Student: The target is ribonuclease VapC3, with this sequence: MVKNIIIDASVIVKWFIDENDSDKAEIIKEQFINEKINIIIPALLNFEVLSALKYSKLFNLEELNSVGESIENYGFNIIMIRDEIREKMIEFAINHDISIYDASYLALAEKFKTQLITADEKIIKKLPKNLKLLILNLKNYNKD

The starting minibinder is: MTSAELRQLDREALAENSRLIAAIEELEKAKAEAGEDGDGELDEDGYTLEELRAMKRRAIRRADELFRAMRAR

Predicted structure:
Amino acid sequence: MVKNIIIDASVIVKWFIDENDSDKAEIIKEQFINEKINIIIPALLNFEVLSALKYSKLFNLEELNSVGESIENYGFNIIMIRDEIREKMIEFAINHDISIYDASYLALAEKFKTQLITADEKIIKKLPKNLKLLILNLKNYNKD
Amino acid sequence: MTSAELRQLDREALAENSRLIAAIEELEKAKAEAGEDGDGELDEDGYTLEELRAMKRRAIRRADELFRAMRAR
């Protein structure tokens, strides 16, 4: 059985920029390429990654297009946020004062009974104890 | 190897990924429509689904390596 995980742009960016915990992000990439895990994302992830990389000012036009094409070619499981997932996303956003974007990842994690893996500690700090099972700091990711 | 040559190789590796994705999707669709009878289906070049997936894994790694080489220059 191939395990599902959710990742956000903060993790994927580390595949293209060498930053803190890039070694952990690389473990996820290798597990995904080797089909040991599936990666589930919301439809706007590609936009978030490209925006972050453009803002970094480390990439020229051709390099950023190469990143965009690579992300398209990985074969993530892209889930549209609708119906019950949308309802849960809005509930998370309102009840825990997090952005709709961050809530979309948490709603997917709940729907697929797995975790969001993120490098963004601000999201983690906003969650109550009973929801911290839905999220894992990238720095604590390990290969099992 | 020049920067232009690396960029061309990177474009070629990404194009190969796209071709492999299309071939895999076509074979997965054919297998789903045929059920158990489709387990022996081959793509137009004679590769099994398992072979195409292995080829895709290698193509992803090659594109990643070329991108890193582009960035290191």

Tutor: Every structure and binding outcome we discuss is computed rather than measured.

Student: What happens with arginine 61 to aspartate, in the binder's second helix?

Tutor: The mutant is a poorer predicted binder than the start, which remains the running best. The substitution reverses a charge, but neither design has a reliably modelled position on the target, so contacts cannot explain the drop.

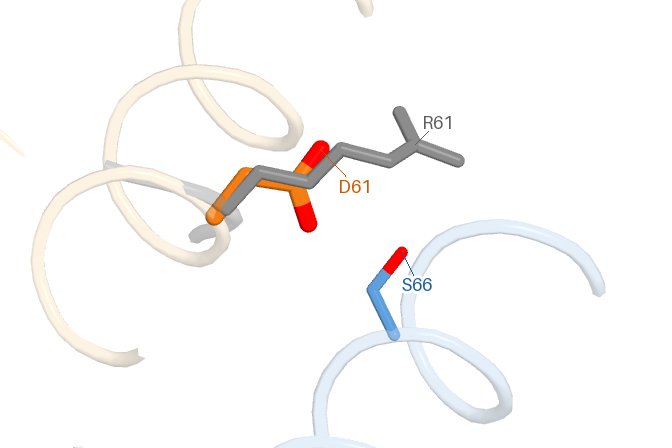
Arginine 61 to aspartate, with the old binder laid onto the new pose, the old side chain in gray, the new one in orange and target Ser66 in blue. Here and below, any dashes link polar atoms that lie close in one sampled model; the description keeps to bonds found in a majority of the models.

Student: And leucine 14 to arginine, in the first helix?

Tutor: Predicted binding is about the same. A hydrophobic side chain becomes long and positively charged, yet the binder's placement is uncertain with either residue. We stay with the start.

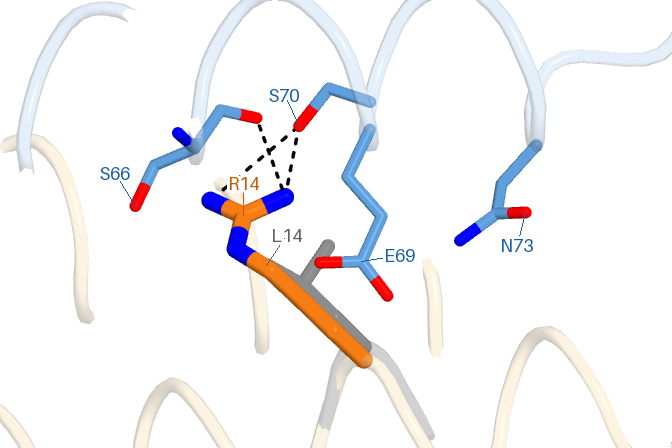
Leucine 14 to arginine, with target Ser66, Glu69, Ser70 and Asn73.

Student: What about leucine 14 to lysine?

Tutor: That gives a better predicted binder, which becomes the running best. Where the leucine design has no dependable pose, this one has a defined interface. Binder Lys14 hydrogen bonds to the backbone of target Ser66 and to the side chains of Ser66 and Ser70, while lying against both serines and Glu69. Since arginine brings no such gain, positive charge alone seems insufficient. Lysine's compact ammonium tip may suit these serines better than arginine's broad, flat end.

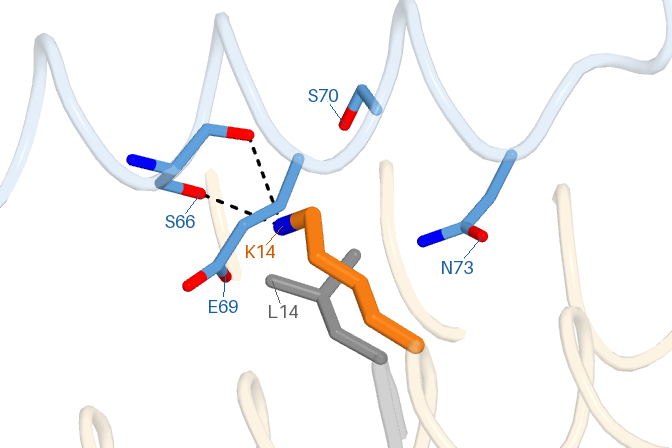
Leucine 14 to lysine, with target Ser66, Glu69, Ser70 and Asn73.

Student: With Lys14 in place, how does aspartate 64 to glutamate fare in the second helix?

Tutor: It is about as good a predicted binder, and is not carried forward. Binder Asp64 forms a salt bridge with target Lys29 and a hydrogen bond to Tyr74. The longer glutamate keeps the bridge and rests against Lys29, but loses the hydrogen bond and approaches the negative charge of target Glu30. Binder Arg68 also loses its bridge to target Glu26. Either acid seems adequate for pairing with Lys29.

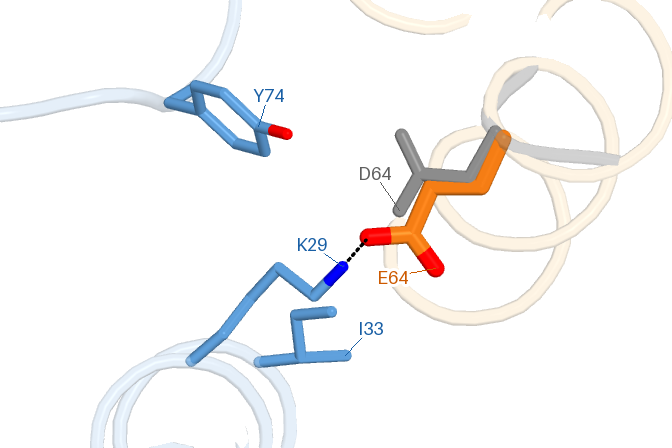
Aspartate 64 to glutamate, with target Lys29, Ile33 and Tyr74.

Student: One turn earlier on that helix, what does isoleucine 60 to phenylalanine do?

Tutor: It makes a much better predicted binder, so Phe60 joins Lys14 in the running best. The isoleucine touches target Ile33 and Tyr74, and the phenylalanine reaches Lys29 and Phe32 as well. The larger ring probably fills this hydrophobic patch more completely, with the hydrocarbon stem of Lys29 forming one side.

Other contacts shift too. Binder Arg7 now meets target Ser66, and binder Lys14 takes over from Asn17 and Ile21 in resting against target Asn73. Binder Lys56 trades a hydrogen bond to the backbone of target Tyr74 for a salt bridge with Glu35.

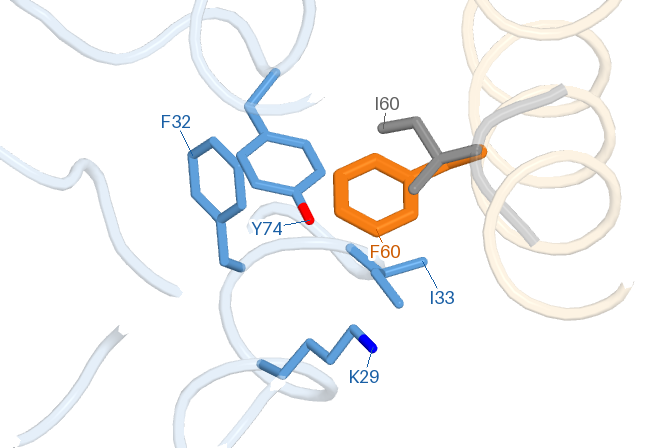
Isoleucine 60 to phenylalanine, with target Lys29, Phe32, Ile33 and Tyr74.

Student: How about phenylalanine 67 to arginine, further along the second helix?

Tutor: This is a far poorer predicted binder, and Phe67 stays. In the running best, its ring nestles among target Phe16, Phe59, Glu63, Ser66 and Val67. With arginine, the binder can no longer be placed with confidence. A likely reason is that a charged group is costly to bury in this largely nonpolar site, even with a glutamate nearby.

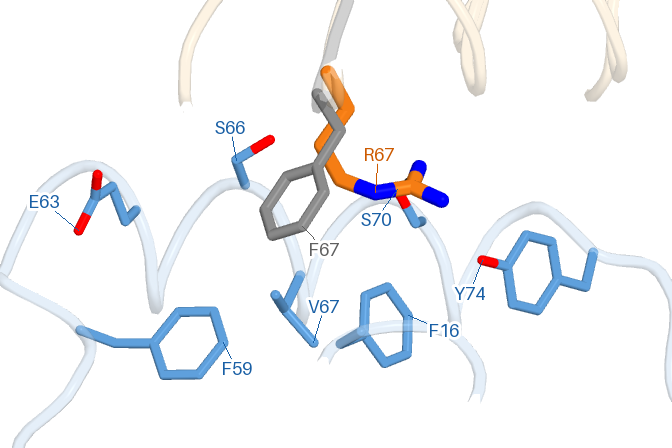
Phenylalanine 67 to arginine, with target Phe16, Phe59, Glu63, Ser66, Val67, Ser70 and Tyr74.

Student: What comes of alanine 4 to arginine, near the beginning of the first helix?

Tutor: The prediction hardly moves, and the running best stands. Neither side chain makes a consistent contact with the target, so the added charge apparently finds no partner.

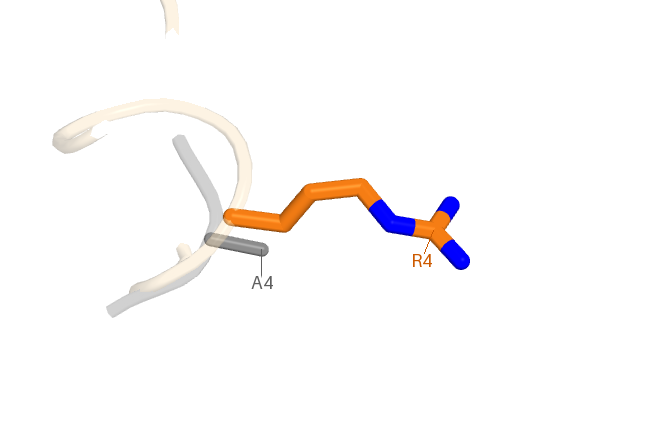
Alanine 4 to arginine, with no target residue close enough to be drawn.

Student: And next door, serine 3 to threonine?

Tutor: The mutant is a comparable predicted binder and is not kept. Binder Ser3 only grazes target Glu62, and threonine has no lasting contact. This tip of the helix seems to contribute little.

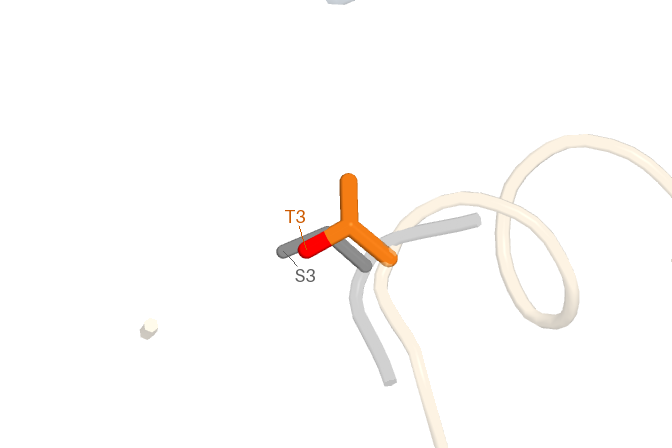
Serine 3 to threonine, with no target residue near enough to show.

Student: What does lysine 14 to histidine do in the first helix?

Tutor: It yields a poorer predicted binder, so lysine is retained. Histidine still touches target Glu69 and Ser70, but lacks lysine's hydrogen bonds to Ser66 and Ser70 and its contact with Asn73. Binder Ser18 loses a hydrogen bond to target Asn73, binder Lys56 loses its bridge to target Glu35, and binder Arg7 shifts from target Ser66 to Glu62. Histidine is shorter, stiffer and mostly neutral. Taken with leucine and arginine, it suggests that this site favors lysine's particular combination of reach and a small charged tip.

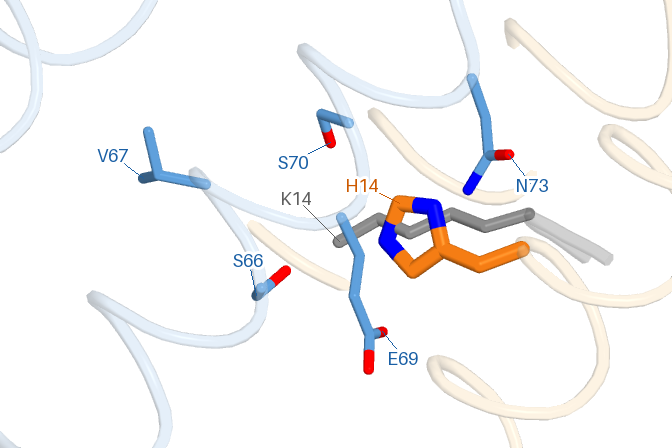
Lysine 14 to histidine, with target Ser66, Val67, Glu69, Ser70 and Asn73.

Student: Back on the second helix, what about aspartate 64 to glycine?

Tutor: The result is a much poorer predicted binder, and it is set aside. In the running best, Asp64 bridges to target Lys29 despite lying near the like charge of Glu26. Glycine has no side chain and keeps no regular contact. Binder Lys14 also loses its hydrogen bond to the backbone of target Ser66, though it now leans on that residue. The missing salt bridge probably matters, and glycine's flexibility may weaken the helix too.

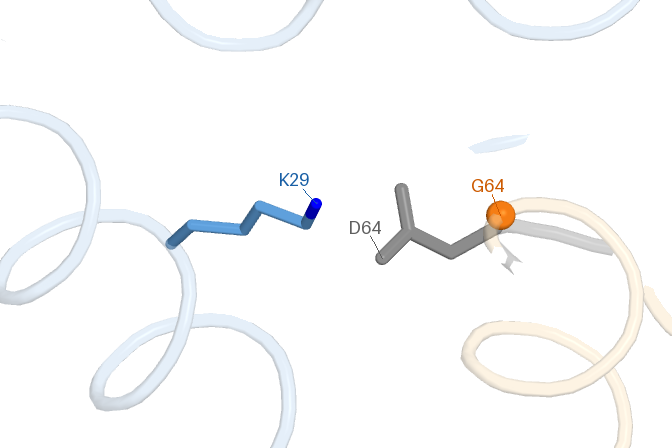
Aspartate 64 to glycine, with target Lys29.

Student: How does arginine 53 to asparagine turn out, earlier in that helix?

Tutor: Predicted binding is essentially unchanged, and Arg53 remains. Asparagine still touches target Glu35 but gives up arginine's salt bridge to it, while binder Arg57 gains contact with the same glutamate. That bridge appears dispensable, perhaps because other basic binder residues lie close by.

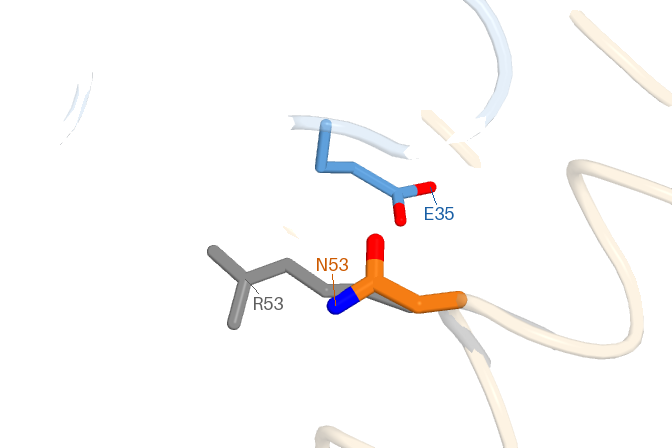
Arginine 53 to asparagine, with target Glu35.

Student: What about phenylalanine 60 to aspartate, on the same helix?

Tutor: A far poorer predicted binder results, so the running best keeps its ring. Phenylalanine spans target Lys29, Phe32, Ile33 and Tyr74, whereas aspartate reaches only Ile33. A short, charged side chain presumably leaves the patch unfilled and pays a price for shedding water. The first helix adjusts as well. Binder Arg7 loses its bridge to target Glu69, and binder Lys14 its bond to the backbone of target Ser66. New contacts, such as binder Asn17 against target Asn73, evidently do not compensate.

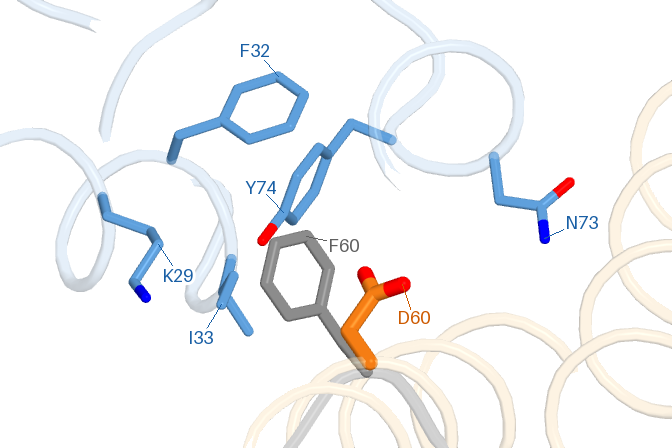
Phenylalanine 60 to aspartate, with target Lys29, Phe32, Ile33, Asn73 and Tyr74.

Student: And phenylalanine 67 to isoleucine?

Tutor: It too is a much poorer predicted binder and is dropped. Isoleucine keeps contact with target Phe16, Ser66 and Val67 but misses Phe59 and Glu63. Among the shifts elsewhere, binder Arg11 gains a bridge to target Glu62, while binder Arg7 loses one to target Glu69. Alongside the arginine mutant, this suggests that being hydrophobic is not enough here, and that the ring's size and flat shape matter.

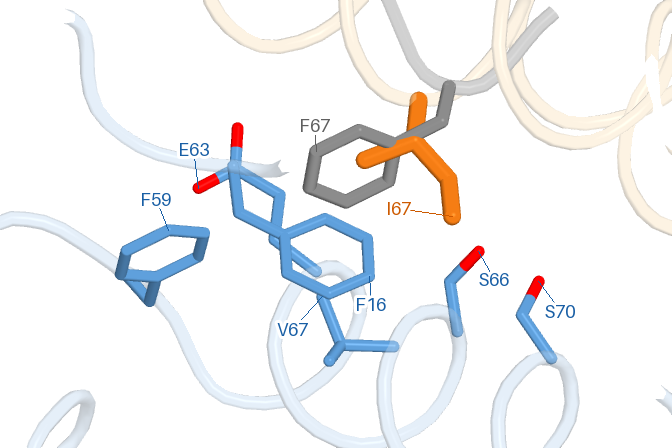
Phenylalanine 67 to isoleucine, with target Phe16, Phe59, Glu63, Ser66, Val67 and Ser70.

Student: Between those positions, what does aspartate 64 to phenylalanine give?

Tutor: A poorer predicted binder, so Asp64 stays. The ring lies against target Trp15, Phe16, Lys29 and Tyr74, but the salt bridge to Lys29 is gone. Glutamate holds level at this position while glycine and phenylalanine fall behind, so the charge pair seems more valuable than the extra contact surface.

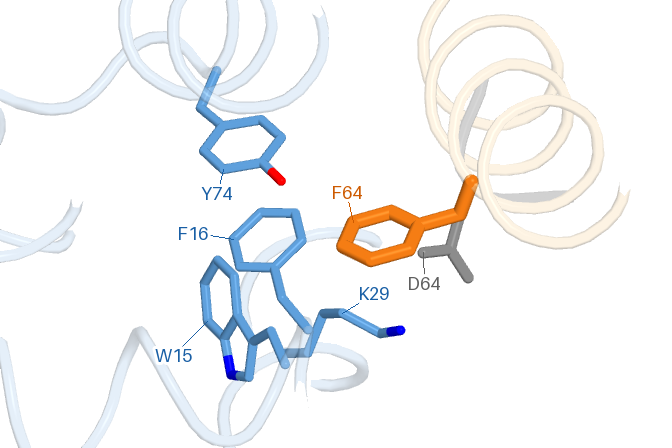
Aspartate 64 to phenylalanine, with target Trp15, Phe16, Lys29 and Tyr74.

Student: How does methionine 70 to tyrosine do, near the end of the second helix?

Tutor: It is a similar predicted binder and is not adopted. Methionine touches target Glu63, and tyrosine extends to Glu62 as well. Binder Arg11 gains a bridge to target Glu69, but binder Phe67 loses touch with target Phe59 and Glu63. The gains and losses may simply cancel.

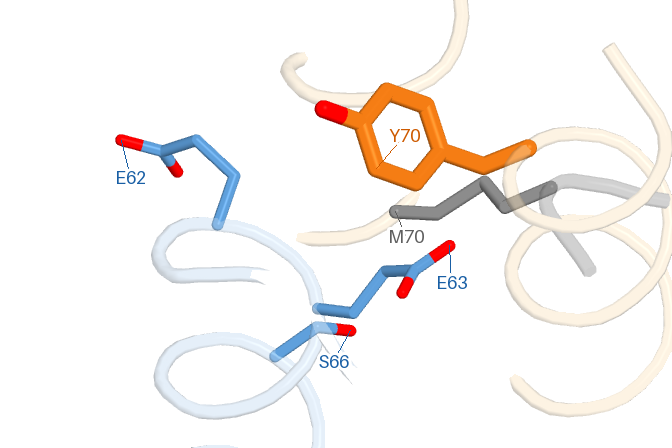
Methionine 70 to tyrosine, with target Glu62, Glu63 and Ser66.

Student: What happens with aspartate 10 to glutamine, in the first helix?

Tutor: This mutant is a better predicted binder and becomes the running best. Binder Asp10 hydrogen bonds to target Ser66 but sits close to Glu69, another negative charge. Neutral glutamine keeps the hydrogen bond without that repulsion, and binder Lys14 gains a salt bridge with target Glu69. Removing the nearby acid plausibly makes that pairing easier.

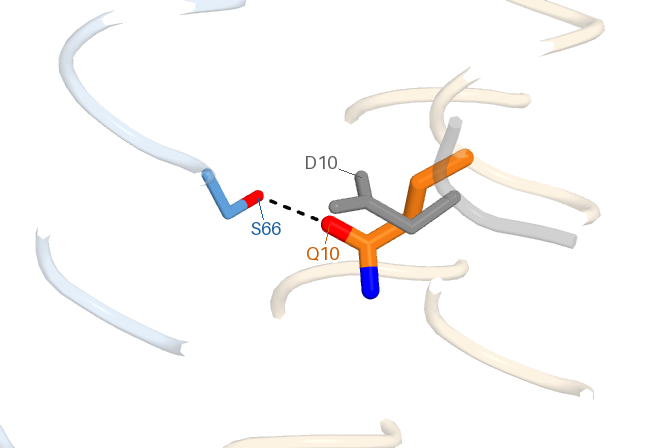
Aspartate 10 to glutamine, with target Ser66.

Student: Which design is best overall?

Tutor: The one combining leucine 14 to lysine, isoleucine 60 to phenylalanine and aspartate 10 to glutamine. It is a far better predicted binder than the start, with a confidently modelled interface. Its sequence is: MTSAELRQLQREAKAENSRLIAAIEELEKAKAEAGEDGDGELDEDGYTLEELRAMKRRAFRRADELFRAMRAR

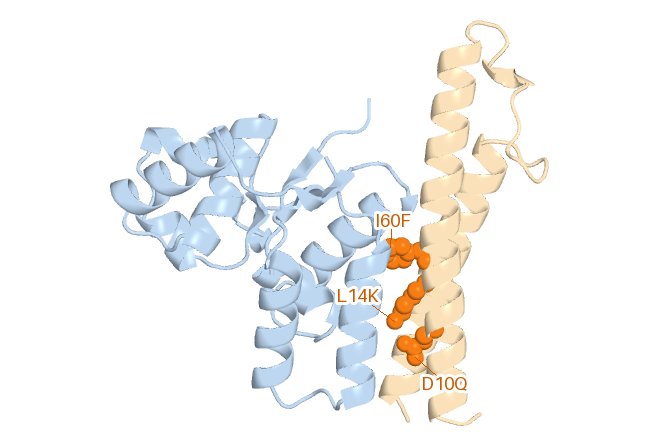
The whole final complex, with the target in pale blue, the binder in pale orange and the side chains that differ from the start as orange spheres.

Student: So what does this target want from a binder?

Tutor: On the binder's second helix, the predictions favor aromatic rings flanking an acid. Phe60 covers the target patch around Phe32, Ile33 and Tyr74, and Phe67 covers the one around Phe16 and Val67. Between them, aspartate or glutamate at position 64 pairs with target Lys29. On the first helix, they favor lysine at 14 to engage target Ser66, Ser70 and Glu69, with a neutral hydrogen bonding residue such as glutamine at 10.

Around this core, basic binder residues meet target acids: Arg7 with Glu62 and Glu69; Arg53, Lys56 and Arg57 with Glu35; Arg61 with Glu30; Arg68 with Glu26; and Arg71 with Glu63. Most of these pairs are not tested individually, and the substitutions at binder positions 3, 4, 53 and 70 make little difference.

The predictions argue against putting a charged or smaller side chain in place of either ring, giving up the acid at 64, or using leucine, arginine or histidine at 14. They also disfavor aspartate at 10 or 61, where the final binder faces the target's own glutamates.